# Designing a minibinder for a bacterial DUF1989 domain-containing protein

Target sequence: MTTRSIEIPHASARRVELATGDRLRVATPDGAQGGDLSFPGFDQALTRNVNGWERYGRPVMAFHADPGMRLYDGEGEPVLHVVACVGAGRNDVVMPGCYRELYADGRPGCRDLIAAALGLERRELTGMLSFFVSSRATDDWYDALSASQIAPGDSLVLEALRPTAVAISACPDTEIPGWRPGALLAEVTRG

Starting binder: MDLSHEELFFLNKKHGKLRIYPNINLIRTAKPLAKHLSEEQRKELEKEVEKAKKEVEEFKKEIE

In silico complex, binder last:
Amino acid sequence: MTTRSIEIPHASARRVELATGDRLRVATPDGAQGGDLSFPGFDQALTRNVNGWERYGRPVMAFHADPGMRLYDGEGEPVLHVVACVGAGRNDVVMPGCYRELYADGRPGCRDLIAAALGLERRELTGMLSFFVSSRATDDWYDALSASQIAPGDSLVLEALRPTAVAISACPDTEIPGWRPGALLAEVTRG
Amino acid sequence: MDLSHEELFFLNKKHGKLRIYPNINLIRTAKPLAKHLSEEQRKELEKEVEKAKKEVEEFKKEIE
Repeated sequence: MTTRSIEIPHASARRVELATGDRLRVATPDGAQGGDLSFPGFDQALTRNVNGWERYGRPVMAFHADPGMRLYDGEGEPVLHVVACVGAGRNDVVMPGCYRELYADGRPGCRDLIAAALGLERRELTGMLSFFVSSRATDDWYDALSASQIAPGDSLVLEALRPTAVAISACPDTEIPGWRPGALLAEVTRG
Repeated sequence: MDLSHEELFFLNKKHGKLRIYPNINLIRTAKPLAKHLSEEQRKELEKEVEKAKKEVEEFKKEIE
């Protein structure tokens, strides 16, 4: 069993390569930094539909990818398995991730950073998982920017179901209540 | 508009909220989704896809 780790500074992204069976742990050691992740071909809309129909037995979407659920590519093949989550935050699979045009100062958003790390154009990202978030849904509205209850050491564990790259960003947004700039930790465990 | 489907989903972001549309992405995702469904669910999927197609056509008429 081997473990390697990298630090992801605030407002940056890093890429890791996973082999089948590898576990990726994403953590917020200081308890204030959230972010996004993606992988080539991640289909967020399909993932919501597959997980929703599997969980509820009817045509509803699962807006979060909870432990036990999977993340799918556009062909419907499972790529990652959500193994565990520590903390009050959830894994949102609704939001496309922030992007440069949302920021008056021109800083790149998570979509920009992740696309670059994956070697893709921003519009080629068809899926994003936003971790350590709080969100609410009503019949008509989804509120993805509600206050976050994030704590030191909160983490997400994913398992690769096939070889894939994963890019992870420490979100540059400083206006989400309860968030503050910090680093994320990504640990890859094999064996 | 040059925004991806995911960015269009974001049109009301300035208030921190998104409008939940009926599942119009179902049209694009129906084929790979069907792999995961029972025969009964596939029949229901066909109905939901037809509903989504009608809603898209109604939206097009409204903006023309």

All structures here are predicted, and every verdict on binding is computed from them rather than measured.

## The central helix and its neighbours

The starting binder is the first template, the best design so far. Its Leu33 rests against target Asn49 and Val50. Does threonine in place of Leu33 bring stronger predicted binding?

Result: No, predicted binding weakens. Thr33 keeps only Val50, and the binder shifts, gaining a backbone hydrogen bond to target Ala144. The shorter, more polar side chain probably fills this site less well.

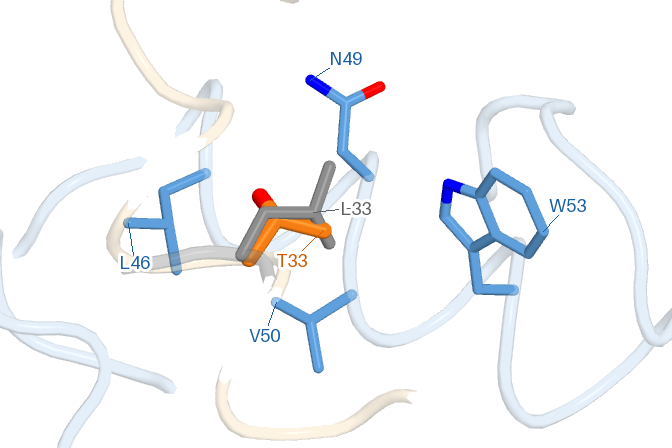
Threonine (orange) in place of Leu33 (gray), with target Asn49, Val50 and Trp53 (blue). In every panel, a dashed line is a polar contact in that particular model; the discussion ignores those that don't recur across predictions.

Binder Lys17 touches target Trp141, Thr29 meets target Ala45 and Leu46 and hydrogen-bonds to Asn49, and Glu44 touches target Trp53 and Pro59. Do leucine in place of Lys17, glutamate in place of Thr29 and histidine in place of Glu44 undermine the template?

Result: Yes, they severely undermine predicted binding. No reliable pose emerges, so contacts cannot identify the cause.

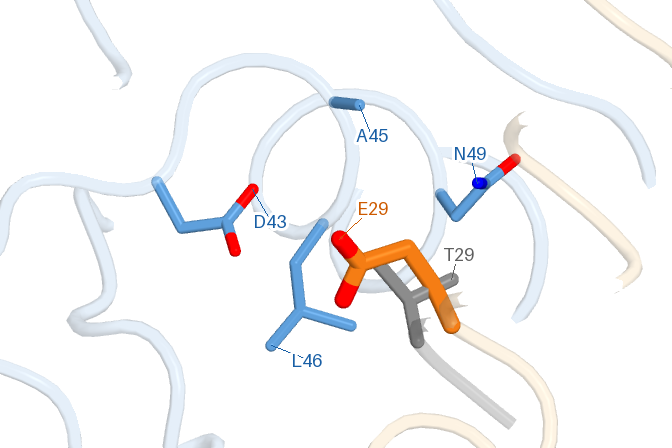
Glutamate in place of Thr29, with target Asp43, Ala45, Leu46 and Asn49.

Near binder Leu33, His36 touches target Val50 and Tyr72 and hydrogen-bonds to the Gly76 backbone, while binder Leu45 meets target Trp53. Are tyrosine in place of Leu33, aspartate in place of His36 and valine in place of Leu45 favourable or unfavourable?

Result: Highly unfavourable in the prediction. The binder cannot be placed with confidence, and no single mutation can be blamed.

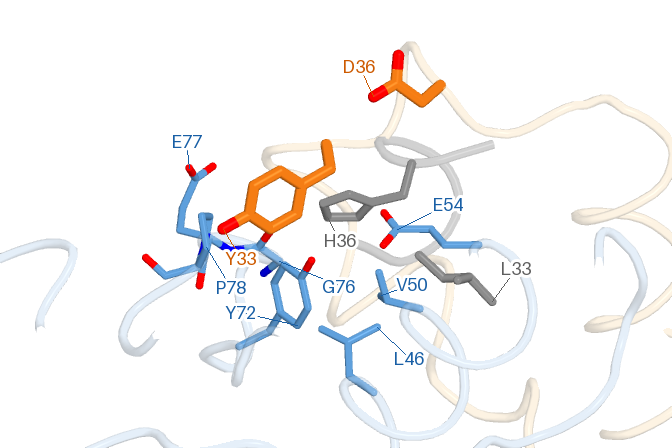
Tyrosine in place of Leu33 and aspartate in place of His36, overlaid on the earlier pose beside target Val50, Tyr72 and Gly76.

## The first helix and the hydrophobic patches

Binder Glu6 and Asn12 graze target Pro96 and Trp141, respectively; binder Ile20 lies against target Phe63 and Tyr142. Is binding diminished with methionine in place of Glu6, serine in place of Asn12 and valine in place of Ile20?

Result: No, predicted binding is about the same, and the template stays. In a shifted pose, Val20 touches target Asp140 and Trp141 and retains a backbone hydrogen bond to Asp140, perhaps offsetting the lost contacts.

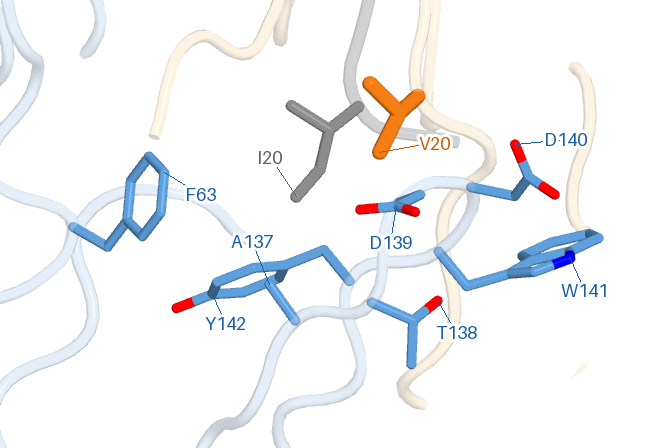
Valine in place of Ile20, with target Phe63, Asp140, Trp141 and Tyr142.

Binder Phe9 only brushes target Val94. Does glycine in place of Phe9 strengthen binding?

Result: No; modelled binding roughly matches the template, which is retained. Gly9 makes no lasting contact, suggesting that the ring contributes little in this pose.

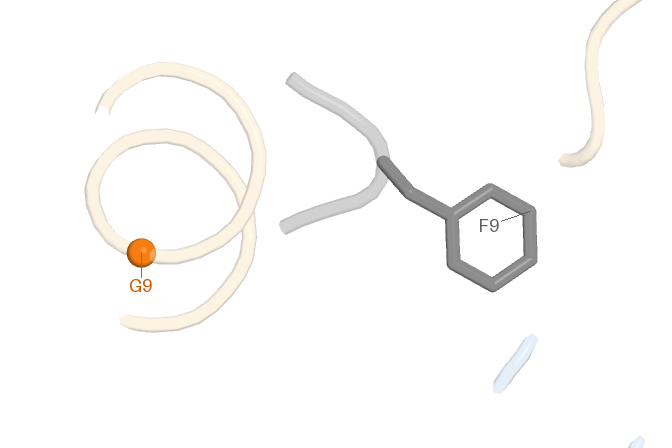
Glycine in place of Phe9, with the old binder overlaid on the new pose.

Binder Ser4 has no stable partner, His36 meets target Val50, Tyr72 and Gly76, and Gln41 touches target Trp53. Do glutamate in place of Ser4, asparagine in place of His36 and tyrosine in place of Gln41 undermine the template?

Result: Yes, predicted binding falls sharply, leaving no trustworthy pose. Both designs that replace His36 fare this way, hinting that it matters, though neither isolates it.

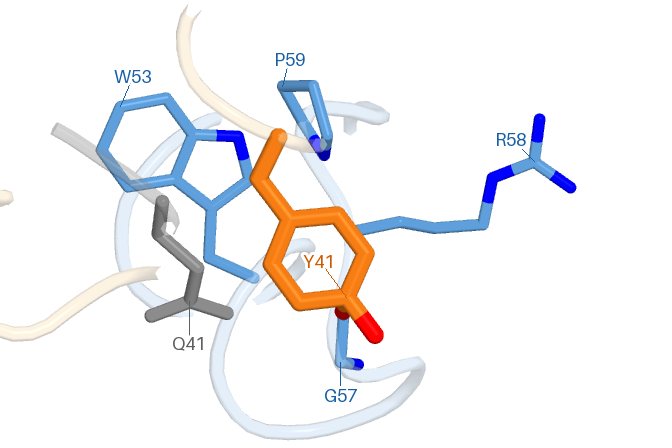
Tyrosine in place of Gln41, with target Trp53, Arg58 and Pro59.

Binder Arg19 touches target Trp141, Pro22 has no steady partner, and Thr29 meets target Ala45, Leu46 and Asn49. Are proline in place of Arg19, phenylalanine in place of Pro22 and valine in place of Thr29 favourable or unfavourable?

Result: Highly favourable for predicted binding, and this design becomes the template. Phe22 nestles against target Arg48, Met61, Phe63 and Val94. Val29 keeps Ala45 and Leu46 but loses the hydrogen bond, and Pro19 grazes target Asp140. Binder His5, Glu6 and Phe9 gain packing against target Gln44, Pro96 and Tyr142, respectively. Burying an aromatic ring in a largely hydrophobic patch plausibly helps, but the three mutations share the credit.

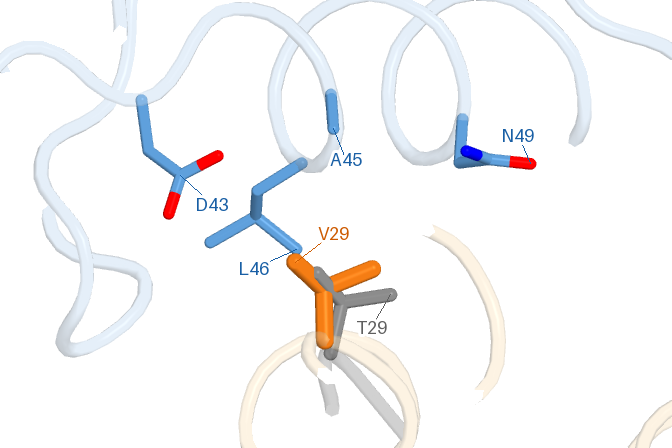
Valine in place of Thr29, with target Ala45, Leu46 and Asn49.

Binder Phe9 now lies against target Met95, Pro96 and Tyr142, Arg28 forms a salt bridge with target Asp43, and Pro32 touches target Leu46. Is binding diminished with isoleucine in place of Phe9, methionine in place of Arg28 and serine in place of Pro32?

Result: Yes, computed binding is greatly diminished. Ile9 keeps only Pro96, Met28 loses the bridge, and Ser32 still touches Leu46. Binder His5 also releases target Gln44. Lost aromatic packing and charge pairing may both contribute.

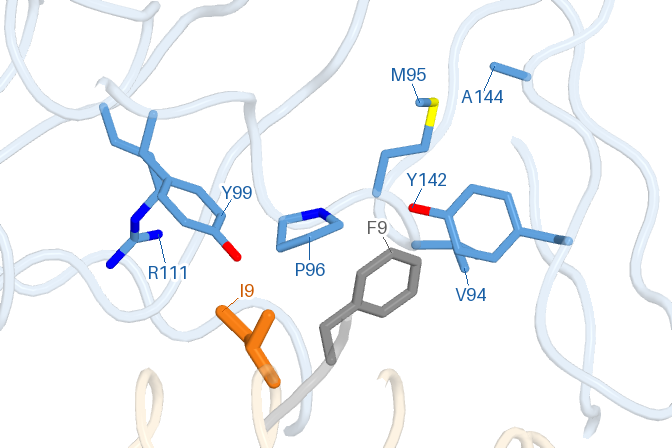
Isoleucine in place of Phe9, with target Met95, Pro96 and Tyr142.

Binder Asn12 now has no consistent target contact. Does threonine in place of Asn12 bring stronger binding?

Result: Yes, stronger binding is predicted, and this design becomes the template. Thr12 has no consistent contact either, although binder Leu33 gains target Trp53. The local contacts do not explain the improvement.

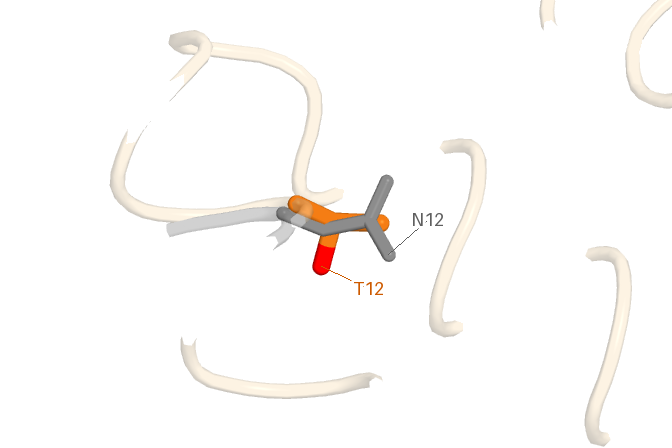
Threonine in place of Asn12 on the binder.

## The target's helical face and charged sites

Binder Leu33 sits against target Asn49, Val50 and Trp53. Does proline in place of Leu33 undermine what the template does well?

Result: Yes, it badly undermines predicted binding, and no dependable pose remains. Proline lacks a backbone amide hydrogen and probably distorts the helix here.

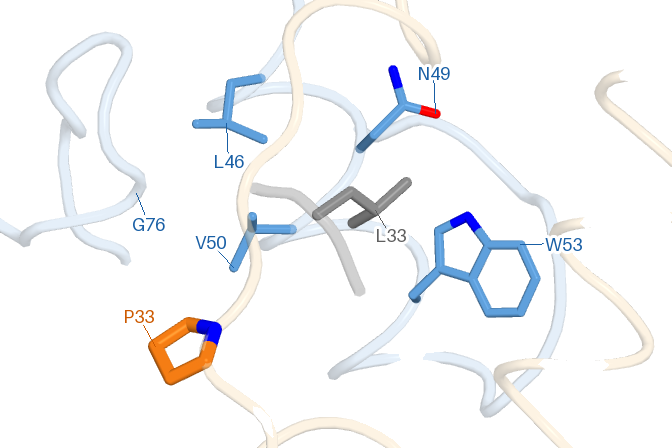
Proline in place of Leu33, overlaid on the earlier pose beside target Asn49, Val50 and Trp53.

Binder Glu6 touches target Pro96 and Tyr99 and forms salt bridges with Arg111 and Arg122. Is lysine in place of Glu6 favourable or unfavourable?

Result: Unfavourable for modelled binding. Lys6 lies against Tyr99 and Arg111 but loses both bridges and brings positive charge near Arg122. Repulsion likely replaces attraction.

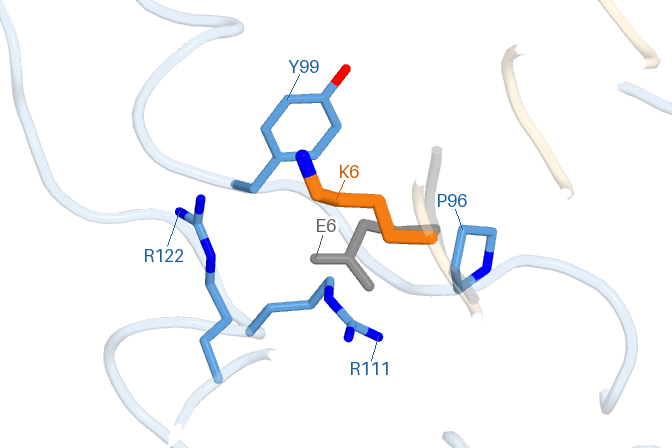
Lysine in place of Glu6, with target Tyr99, Arg111 and Arg122.

Binder Lys35 hydrogen-bonds to the backbone of target Glu75. Is binding diminished with arginine in place of Lys35?

Result: No, predicted binding is essentially unchanged, and the template keeps lysine. Arg35 preserves the bond and adds a salt bridge to target Glu77, perhaps too exposed to water to add much.

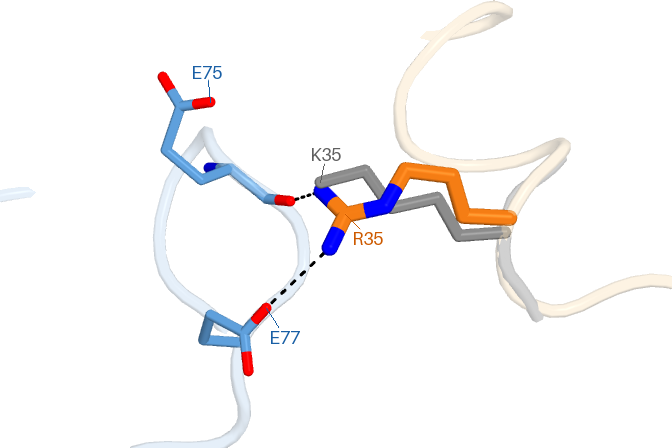
Arginine in place of Lys35, with target Glu75 and Glu77.

Binder Val29 rests on target Ala45 and Leu46. Does glutamate in place of Val29 strengthen binding?

Result: No, computed binding weakens. Glu29 keeps both contacts but approaches target Asp43, which loses its bridge to binder Arg28. Neutral threonine and valine are both accommodated here, so the negative charge is the likely problem.

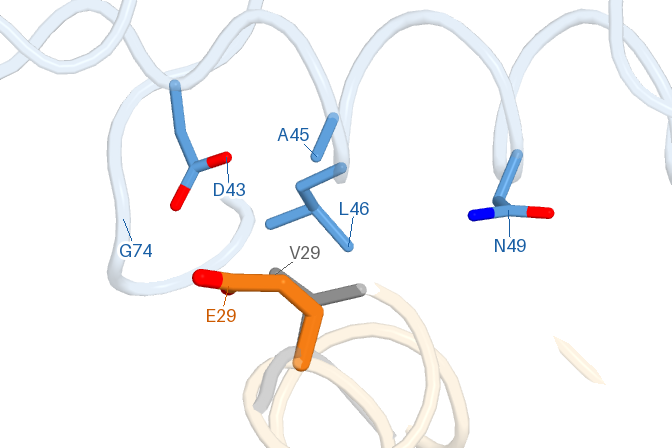
Glutamate in place of Val29, with target Asp43, Ala45 and Leu46.

## Packing across the binder's helices

Binder Tyr21 skims target Gln44, Arg48 and Val94, Phe22 contacts target Arg48, Met61, Phe63 and Val94, and Leu45 meets target Trp53. Do tryptophan in place of Tyr21, leucine in place of Phe22 and phenylalanine in place of Leu45 undermine the template?

Result: Yes, they undermine predicted binding. Leu22 keeps only Met61 and Phe63, and Trp21 remains marginal. Phe45 retains Trp53, but binder Leu33 loses it. Reduced coverage at position 22 is one possible cause.

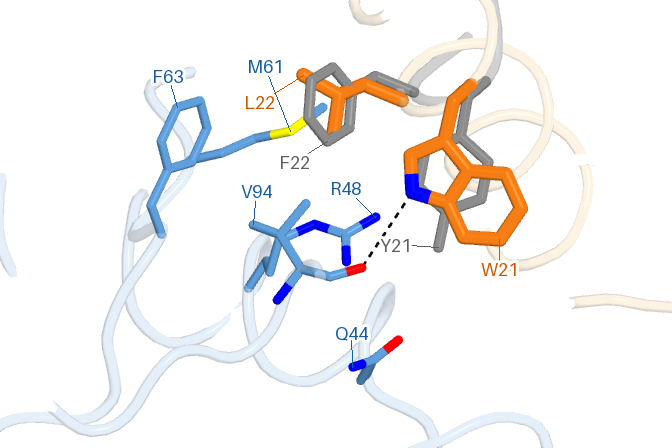
Leucine in place of Phe22 and tryptophan in place of Tyr21, with target Arg48, Met61, Phe63 and Val94.

Binder Glu6 pairs with target Arg111 and Arg122, Tyr21 makes only glancing contacts, and Pro32 touches target Leu46. Are methionine in place of Glu6, isoleucine in place of Tyr21 and leucine in place of Pro32 favourable or unfavourable?

Result: Strongly unfavourable in the prediction. Met6 forms no salt bridges, Ile21 has no steady contact, and binder Phe22 loses target Phe63, although Leu32 adds target Glu75. The missing bridges probably account for part of the drop.

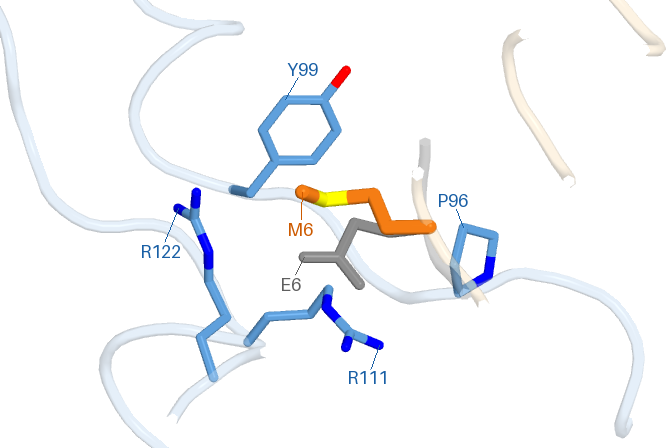
Methionine in place of Glu6, with target Tyr99, Arg111 and Arg122.

Binder Leu18 touches target Tyr142, Leu33 meets target Asn49, Val50 and Trp53, and binder Leu37 shares Trp53. Is binding diminished with serine in place of Leu18, phenylalanine in place of Leu33 and methionine in place of Leu37?

Result: Yes, expected binding is diminished. Ser18 switches to target Trp141, Phe33 adds target Leu46, and Met37 keeps Trp53, which binder Leu45 loses. The larger ring may crowd its neighbours, or serine may bury too little surface.

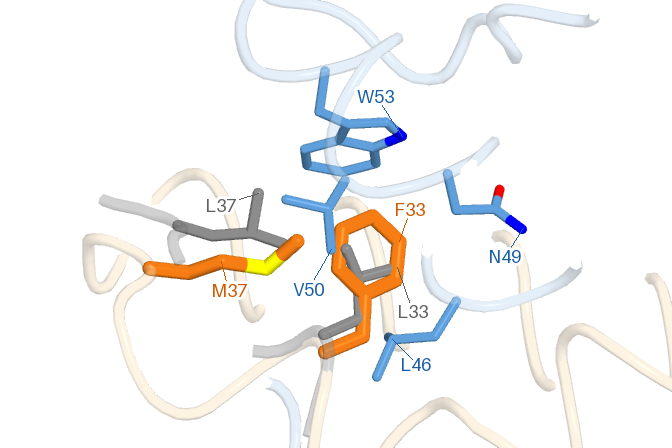
Phenylalanine in place of Leu33 and methionine in place of Leu37, with target Leu46, Val50 and Trp53.

Binder Glu6 bridges to target Arg111 and Arg122, Arg28 pairs with target Asp43, and Glu44 touches target Trp53 and Pro59. Do isoleucine in place of Glu6, tryptophan in place of Arg28 and phenylalanine in place of Glu44 bring stronger binding?

Result: No, predicted binding weakens. Ile6 and Phe44 preserve the earlier packing, but Trp28 finds no stable partner and the bridges from positions 6 and 28 vanish. Hydrophobic bulk seems a poor substitute for those charge pairs.

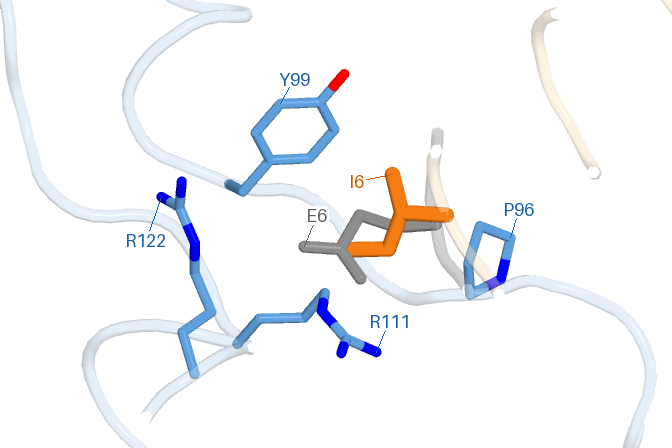
Isoleucine in place of Glu6, with target Pro96, Arg111 and Arg122.

## The whole interface

The best predicted design carries threonine in place of Asn12, proline in place of Arg19, phenylalanine in place of Pro22 and valine in place of Thr29. Its interface is confidently modelled, and its predicted binding is far better than the starting binder's.

Final sequence: MDLSHEELFFLTKKHGKLPIYFNINLIRVAKPLAKHLSEEQRKELEKEVEKAKKEVEEFKKEIE

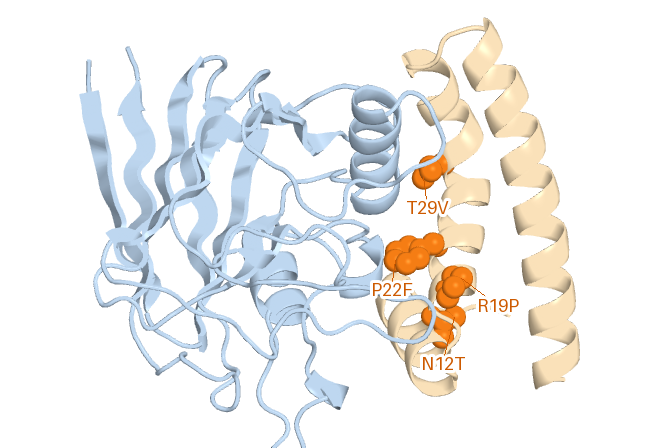
The final complex, with the target pale blue, the binder pale orange and the mutated side chains as orange spheres.

The predictions favour hydrophobic packing flanked by matched charges. Aromatic binder Phe22 covers target Arg48, Met61, Phe63 and Val94, while binder Phe9 and Phe10 gather around target Pro96. Small, neutral Val29 suits target Ala45 and Leu46, and leucine is the best residue tried at binder position 33, against target Val50 and Trp53. Binder His36 appears worth keeping for its packing and hydrogen bond, and Thr12 is favoured for reasons that remain unclear.

The predictions also favour an acid at binder position 6, facing target Arg111 and Arg122, and probably arginine at 28, facing target Asp43. They argue against positive charge at binder position 6, negative charge at 29, proline or threonine at 33, and trading salt bridges for hydrophobic bulk.